# Nanobody replacements against a DUF3459 domain-containing protein

The target is a DUF3459 domain-containing protein from Lactobacillus delbrueckii.

Target sequence: KSTRCYGKCSIYSCNWRIYYFYKKLIALRHQERILTDGSFELLDTADAVMAYHRENAEDKWLVVCNLTGEEQEVFLPDKVKEVLLANGPVPEDLSAAVLPAYVAFLCRVKK

Starting nanobody, numbered sequentially along the chain: QVQLQESGGGLVQAGGSLRLSCAASGNLDINGLMGWYRQAPGKEREFVAAILRRGDTNYADSVKGRFTISRDNAKNTVYLQMNSLKPEDTAVYYCASITYGYWGQGTQVTVSS

Co-folded model of the target and the binder:
Amino acid sequence: KSTRCYGKCSIYSCNWRIYYFYKKLIALRHQERILTDGSFELLDTADAVMAYHRENAEDKWLVVCNLTGEEQEVFLPDKVKEVLLANGPVPEDLSAAVLPAYVAFLCRVKK
Amino acid sequence: QVQLQESGGGLVQAGGSLRLSCAASGNLDINGLMGWYRQAPGKEREFVAAILRRGDTNYADSVKGRFTISRDNAKNTVYLQMNSLKPEDTAVYYCASITYGYWGQGTQVTVSS
Repeated sequence: KSTRCYGKCSIYSCNWRIYYFYKKLIALRHQERILTDGSFELLDTADAVMAYHRENAEDKWLVVCNLTGEEQEVFLPDKVKEVLLANGPVPEDLSAAVLPAYVAFLCRVKK
Repeated sequence: QVQLQESGGGLVQAGGSLRLSCAASGNLDINGLMGWYRQAPGKEREFVAAILRRGDTNYADSVKGRFTISRDNAKNTVYLQMNSLKPEDTAVYYCASITYGYWGQGTQVTVSS
């Protein structure tokens, strides 16, 4: 699997903050079964924002990434229980959130 | 100065309707992420409704189907239509420009049984 950013960037144009976030996420994938064996649901967000759930019997995790150099507005259905990985600030209220440029985070959410 | 001004609050019987308005003044535009929040006495402020730049909307579960957020760019105004009001909707309602971090002063809504 590629270390490249998803979507509209090449390996040389990928923002370094996104690159390091995904590198750490990939490392966690080798350690956390929810990231390999859990169910997957891509959330319906604008193309600039990638967001998805991973879920098993015990846990539900949310990954969010603003893939652009601009602020992005998003509605996310989840309430954060614990931030597990982040390269920037995690919005307080995901019901109506503004994501700074290139911010990405992984969090445990209420099921 | 840049301000958000709510209006349209008041006293209404349960089952009734109100329409709140949030007019922006100064150089503040309402084309970003705009929202309505409310705070009842002794409770934390809670999310009610929001509208994205693109027009998509989101609502708290407690108000879905009863409340509708809308925006009129020509009047630089955001609205909250509140139908089938319940006593538990009693609160001060705040308009917010979430994109720019501005908040209105609030308008009181009181729903009597």

All structures and binding effects described here are computed predictions, and none has been measured.

## Step 1: R53G and N58D

Would you expect R53G with N58D to loosen the binder's hold on the target? Yes, it is predicted to loosen greatly against the parent sequence, meaning the best design so far, which therefore stays.

Both positions lie in the binder's CDR2 loop. Arg53 makes a salt bridge and a backbone hydrogen bond to target Glu73, while Asn58 rests against target Phe75 and hydrogen-bonds to the backbone of Ser95. Glycine cannot form that bridge, and aspartate lacks asparagine's donor group. Either loss could matter, but the variant has no reliable pose to inspect.

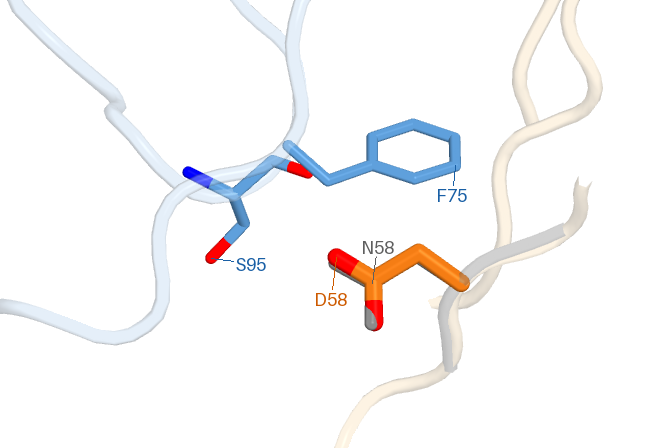
N58D overlaid on the parent's pose near target Phe75 and Ser95, with the old side chain gray, the new one orange and target residues blue. In every panel, a dashed line is a polar contact in that particular model; the text follows the consensus of the predictions, so the two can differ.

## Step 2: L33H and L52M

What do L33H and L52M do to complex formation? It is predicted to be strongly disfavoured, and both are dropped.

The binder's Leu33, in CDR1, lies against target Glu73, Phe75, Ala96, Ala97 and Val98, and hydrogen-bonds through its backbone to Glu73. Leu52 in CDR2 also meets Glu73 and Phe75. No dependable complex emerges. A polar histidine may suit this largely nonpolar patch poorly, though methionine could share the blame.

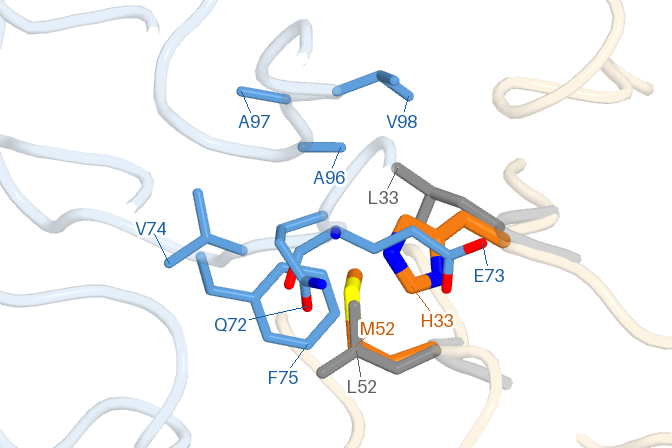
L33H and L52M overlaid on the parent's pose, near target Glu73, Phe75 and Ala96 to Val98.

## Step 3: R53Y and T99Y

Does the R53Y, T99Y variant bind less well than the parent sequence? Yes, far less well in the model, so the parent stays.

Tyrosine removes the charge that binder Arg53 pairs with target Glu73. In CDR3, Thr99 only grazes target Glu71, Glu73 and Val98. Two added rings might crowd this area, but the variant's placement is too uncertain to tell.

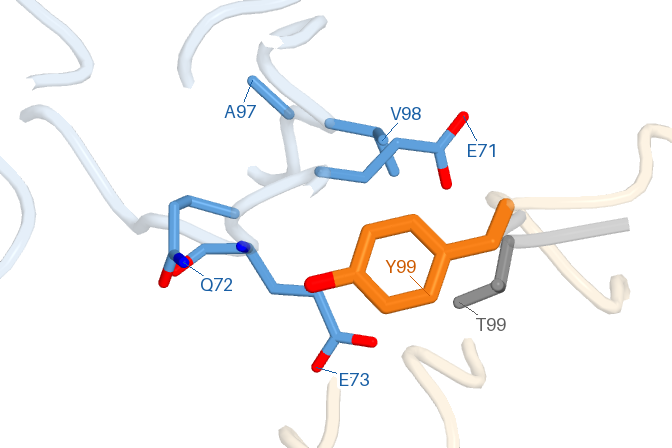
T99Y overlaid on the parent's pose, near target Glu71, Glu73 and Val98.

## Step 4: L52D and D56N

Do L52D and D56N reduce binding? No, they increase predicted binding, and this variant becomes the parent sequence.

The binder's Asp52 keeps leucine's contacts with target Glu73 and Phe75, although it brings a negative charge close to that glutamate. Asn56, also in CDR2, brushes Phe75 as aspartate did. Binder Arg53 now packs against Glu73 as well. That extra contact may help, but the gain despite neighbouring like charges is not fully explained, and neither replacement can claim it alone.

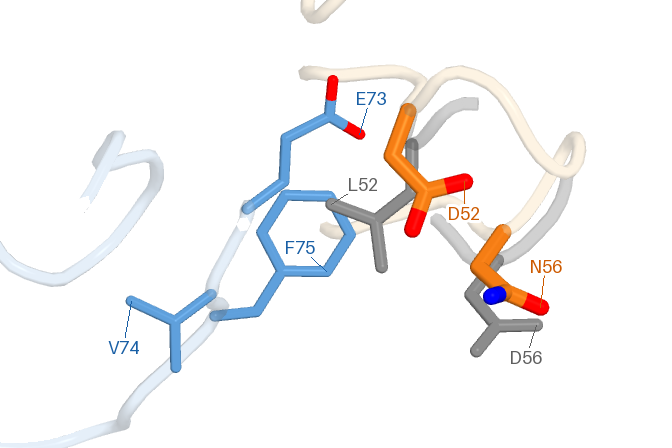
L52D and D56N beside target Glu73, Val74 and Phe75.

## Step 5: R53K and R54V

Could you say whether R53K with R54V is favourable for binding? No, it is predicted to be very unfavourable and is not kept.

The binder's Arg53 engages target Glu73 through packing, a salt bridge and a backbone hydrogen bond, whereas neighbouring Arg54 has no lasting target contact. Lysine preserves the charge at 53, yet no credible pose results. Perhaps charge alone is insufficient there, or valine at 54 disturbs the loop.

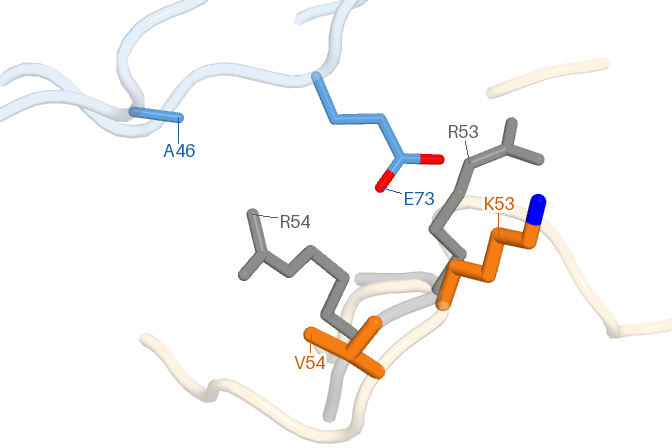
R53K and R54V overlaid on the parent's pose, near target Ala46 and Glu73.

## Step 6: R53N and R54M

How would you characterise the impact of R53N and R54M on the bound state? It is predicted to be greatly destabilised, leaving the parent sequence in place.

The binder loses two positive charges from CDR2, including the one paired with target Glu73, and cannot be placed reliably. Since position 54 again changes alongside 53, their effects remain entangled.

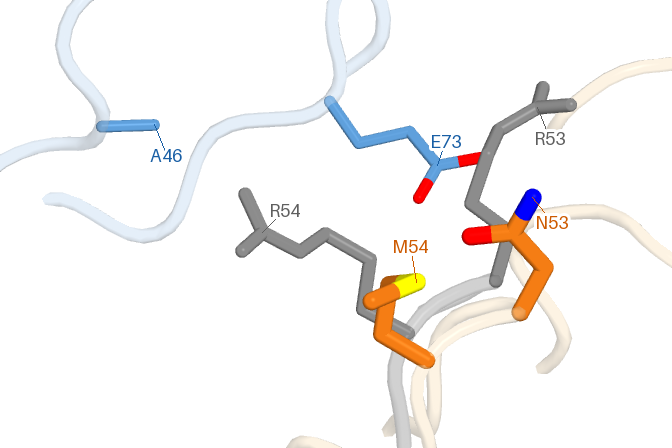
R53N and R54M overlaid on the parent's pose, near target Ala46 and Glu73.

## Step 7: N58V and I98L

Should N58V with I98L loosen the binder's hold? Yes, the modelled hold is much looser, and the pair is discarded.

Valine cannot supply the side-chain hydrogen bond from binder Asn58 to the target's Ser95 backbone. Ile98 in CDR3 only skims target Ala96 and Val98, and leucine is a conservative substitute. With no trustworthy pose, chemistry makes position 58 the likelier cause.

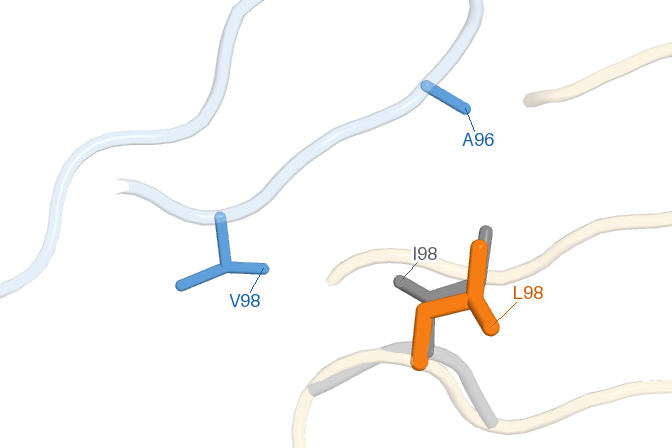
I98L overlaid on the parent's pose, near target Ala96 and Val98.

## Step 8: G32R and I98L

What is the outcome of G32R and I98L for complex formation? It is predicted to be favoured, and both enter the parent sequence.

The binder's Leu98 settles against target Ala96, which isoleucine scarcely reached. Arg32 in CDR1 has only marginal contact with target Glu73, as glycine did, though its positive charge may suit the acidic surroundings. Either could contribute. Leucine's acceptance here also points to N58V as the trouble in step 7.

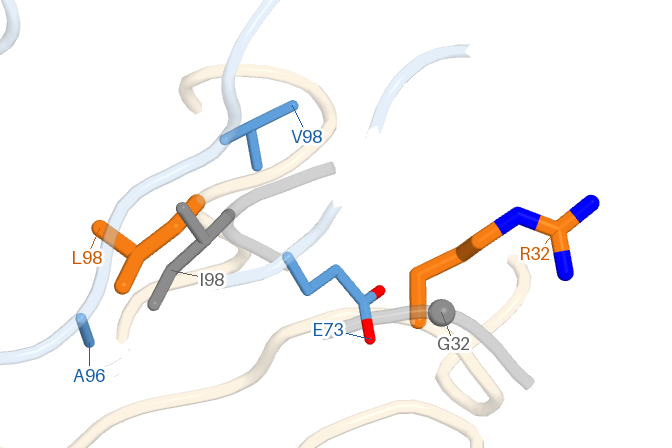
G32R and I98L near target Glu73, Ala96 and Val98.

## Step 9: R53Y and N58L

Does the R53Y, N58L variant bind less well than the parent sequence? Yes, its predicted binding is far weaker, so it is set aside.

In this parent, binder Arg53 keeps its packing and backbone bond to target Glu73 but no longer shows the salt bridge. Leucine at 58 might still lean on target Phe75, but cannot hydrogen-bond to Ser95 as asparagine does. The model finds no convincing arrangement, and either replacement may be responsible.

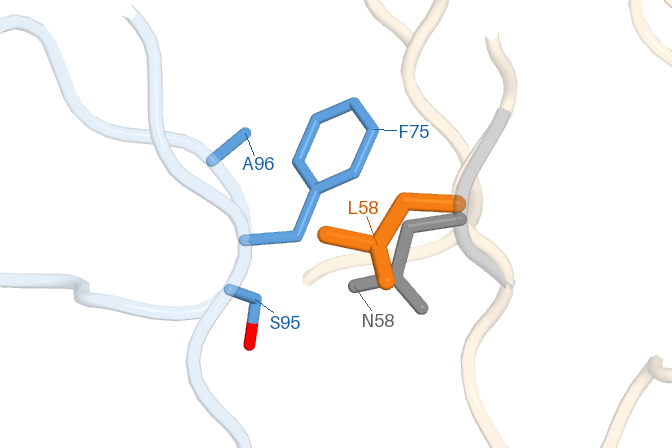
N58L overlaid on the parent's pose, near target Phe75, Ser95 and Ala96.

## Step 10: L33Y and I51Y

Do L33Y and I51Y reduce binding? Yes, they sharply reduce predicted binding, and neither is retained.

The binder's Leu33 already fits between target Glu73, Phe75 and the Ala96 to Val98 stretch, where tyrosine may be too large. Ile51 in CDR2 hardly meets Phe75, so a ring there might instead upset the binder's own packing. No reliable structure is available to separate these ideas.

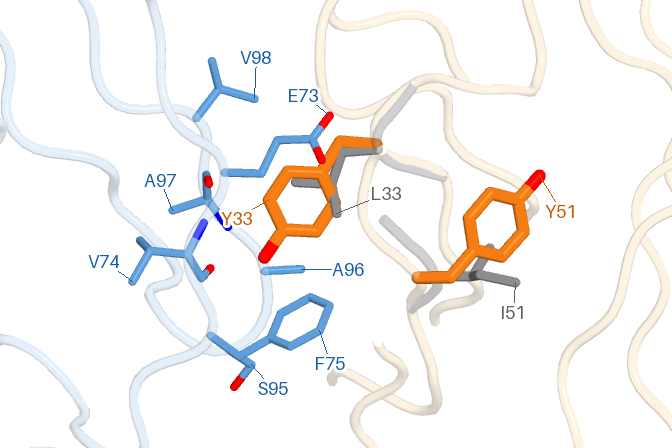
L33Y and I51Y overlaid on the parent's pose, near target Glu73, Phe75 and Ser95 to Val98.

## Step 11: D52L and L98E

Is D52L with L98E a favourable change for binding? No, it is computed to be highly unfavourable, and the parent sequence stands.

Restoring leucine at binder position 52 removes the like charge beside target Glu73, while glutamate at 98 puts a charge where leucine meets nonpolar target Ala96. The pose becomes uncertain. Earlier designs dock with Leu52, which makes Glu98 the stronger suspect.

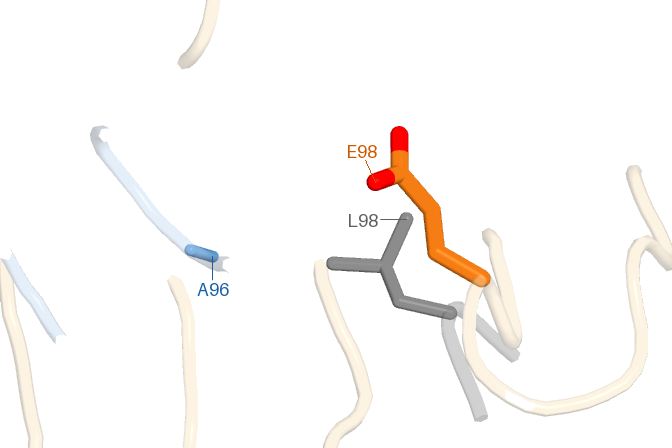
L98E overlaid on the parent's pose, near target Ala96.

## Step 12: N58S and L98T

How do N58S and L98T affect the bound state? It is destabilised in the prediction, so both are rejected.

The binder's Ser58 still touches target Phe75 but loses the hydrogen bond to the Ser95 backbone, probably because it is too short. Thr98 contacts target Val98 in place of Ala96. The complex persists, and either change in contacts could account for the decline.

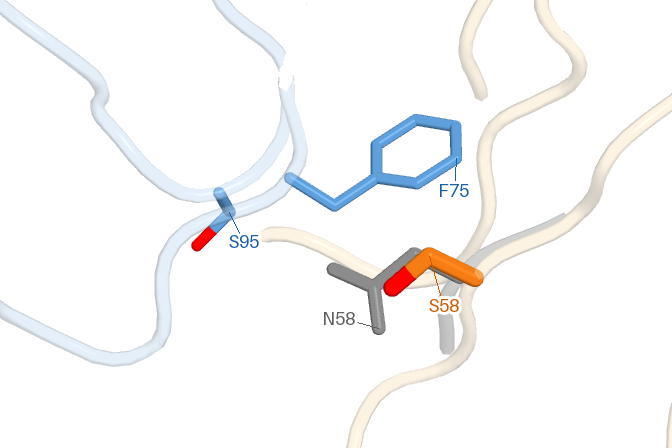
N58S beside target Phe75 and Ser95.

## Step 13: R32M and L33Y

Would you expect R32M with L33Y to loosen the hold on the target? Yes, it is predicted to loosen greatly, and the parent sequence is unchanged.

Methionine removes the charge of binder Arg32, which just grazes target Glu73. Tyrosine again displaces Leu33 from the centre of the interface, and again no credible pose follows. The repetition suggests a poor fit at 33, although tyrosine is not tested alone.

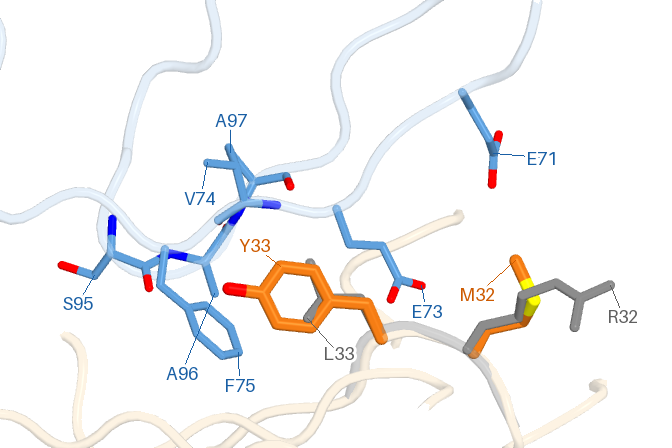
R32M and L33Y overlaid on the parent's pose, near target Glu71, Glu73, Phe75 and Ala96.

## Step 14: A50S and N56Q

What would you predict for complex formation with A50S and N56Q? It is strongly disfavoured in the model, so neither is carried forward.

The binder's Ala50 in CDR2 sits against target Phe75, while Asn56 barely reaches that ring. Both replacements are modest, yet the binder has no dependable placement. A hydroxyl may be unwelcome in the nonpolar contact at 50, but the contacts do not explain so large a loss.

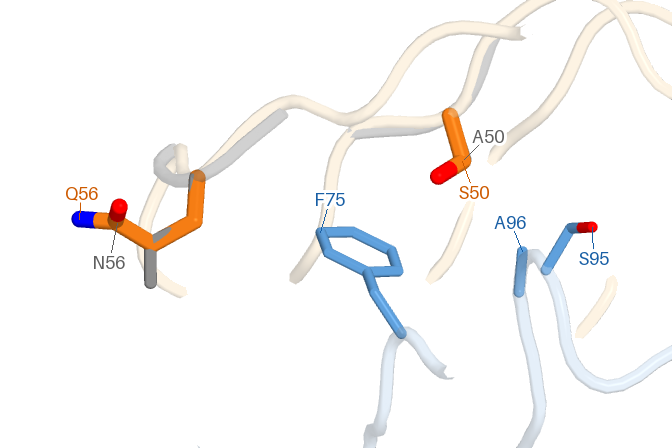
A50S and N56Q overlaid on the parent's pose, near target Phe75, Ser95 and Ala96.

## Step 15: L33A and R53H

Does the L33A, R53H variant bind less well than the parent sequence? Yes, it is predicted to bind far less well and is dropped.

Alanine removes most of the side chain with which binder Leu33 covers target Phe75 and Ala96 to Val98. Histidine replaces the flexible Arg53 beside target Glu73 with a ring. A gap at 33 could explain the lack of a reliable pose, though histidine may contribute.

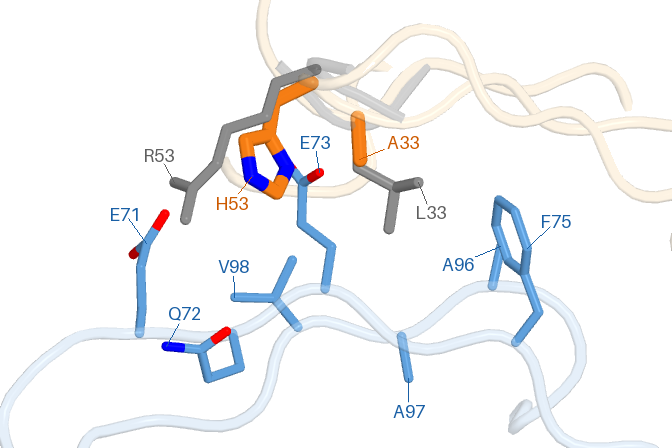
L33A and R53H overlaid on the parent's pose, near target Glu73, Phe75 and Ala96 to Val98.

## Step 16: R53S and T57R

Do R53S and T57R reduce binding? No, predicted binding increases, and the variant becomes the parent sequence.

The binder's Ser53 keeps the backbone hydrogen bond to target Glu73 and exchanges arginine's packing for a side-chain hydrogen bond to the same residue. A short hydroxyl seems well placed here, and a positive charge at 53 is evidently dispensable. Arg57 in CDR2 only brushes target Phe75, as threonine did, but its share of the gain cannot be separated.

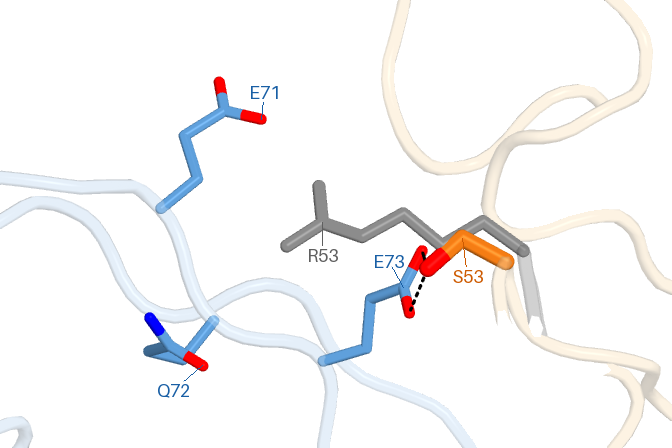
R53S beside target Glu71, Gln72 and Glu73.

## Step 17: D52V and S53A

Would you call D52V with S53A favourable for binding? No, the prediction is very unfavourable, and the parent sequence remains.

The binder's Val52 still meets target Glu73 and Phe75, without the like charge. Ala53 retains the backbone bond to Glu73 but loses the side-chain one. A new hydrogen bond from binder Tyr37 to target Asp93 does not compensate. The result fits a role for the serine hydroxyl, although losing Asp52 may matter too.

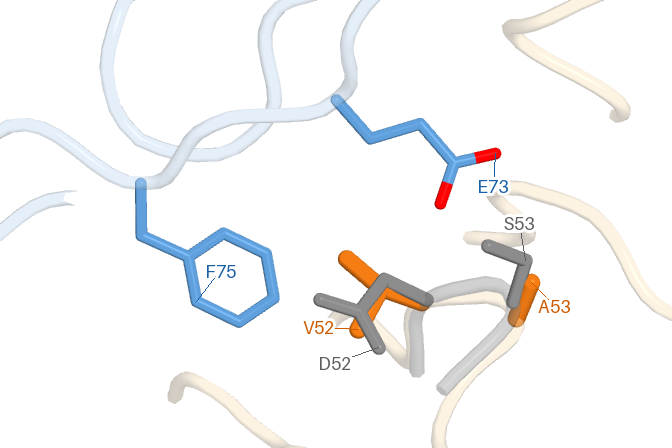
D52V and S53A beside target Glu73 and Phe75.

## Step 18: A50M and D52I

How would you describe the effect of A50M and D52I on the bound state? It is predicted to be severely destabilised, and both are discarded.

The binder's Ala50 and Asp52 both lie against target Phe75, with Asp52 also meeting Glu73. Methionine and isoleucine add nonpolar bulk, which might seem to suit an aromatic ring, but no convincing complex forms. There may be too little room, especially at 50.

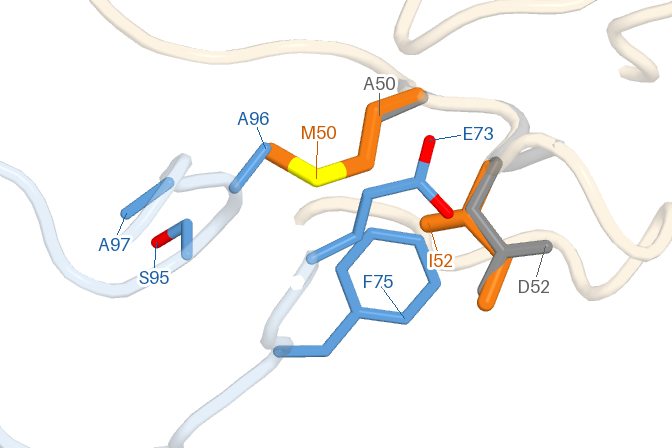
A50M and D52I overlaid on the parent's pose, near target Glu73, Phe75 and Ala96.

## Step 19: S53Y and R57I

Should S53Y with R57I loosen the binder's hold? Yes, the predicted hold is far looser, so the parent sequence is kept.

Tyrosine has a hydroxyl, but carries it much farther out than binder Ser53, probably beyond the position needed to bond with target Glu73. Isoleucine removes the charge of Arg57, which scarcely contacts target Phe75. As with both earlier Tyr53 variants, the pose is unreliable.

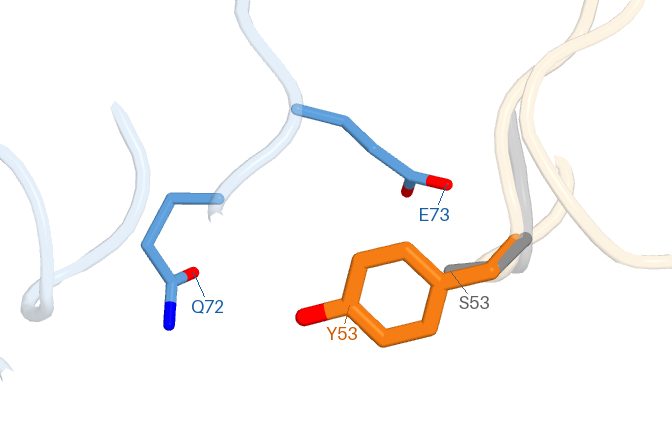
S53Y overlaid on the parent's pose, near target Gln72 and Glu73.

## The resulting design

The best design is the one from step 16: QVQLQESGGGLVQAGGSLRLSCAASGNLDINRLMGWYRQAPGKEREFVAAIDSRGNRNYADSVKGRFTISRDNAKNTVYLQMNSLKPEDTAVYYCASLTYGYWGQGTQVTVSS

It carries G32R, L52D, R53S, D56N, T57R and I98L, and its predicted binding is far better than that of the starting nanobody. Its interface is modelled with confidence and includes a salt bridge between binder Arg32 and target Glu71.

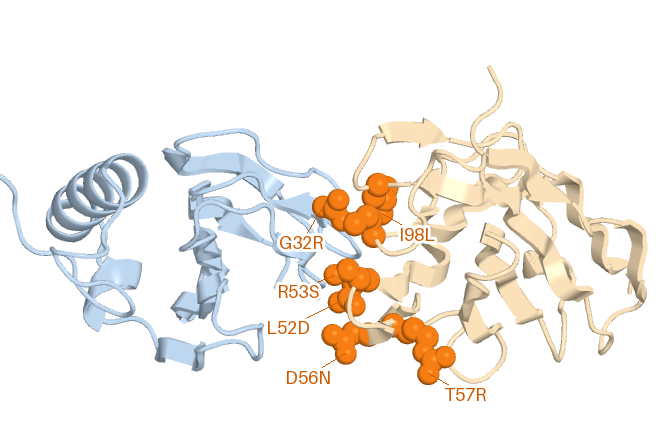
The whole final complex, with the target pale blue, the binder pale orange and side chains that differ from the start as orange spheres.

## What this target wants from a binder

The predictions favour a close fit around the target's Glu73, Phe75 and Ser95 to Val98. Because replacements come in pairs, the preference at each position is an inference.

For nonpolar contact, they favour binder Leu33 at the centre, a small Ala50 against target Phe75, and Leu98 against target Ala96. The binder's framework Phe47, never varied, rests on target Ser95 and Ala96.

For polar contact, they favour backbone hydrogen bonds from binder positions 33 and 53 to target Glu73, a serine at 53 to add a side-chain bond, Asn58 to reach the target's Ser95 backbone, and Arg32 to pair with target Glu71. Binder Asp52 is accommodated despite its charge, and no variant that makes it nonpolar again improves on its parent.

The predictions argue against rings or a much smaller side chain at binder position 33, bulk or polarity at 50, rings at 53, giving up the amide at 58, and polar or acidic side chains at 98.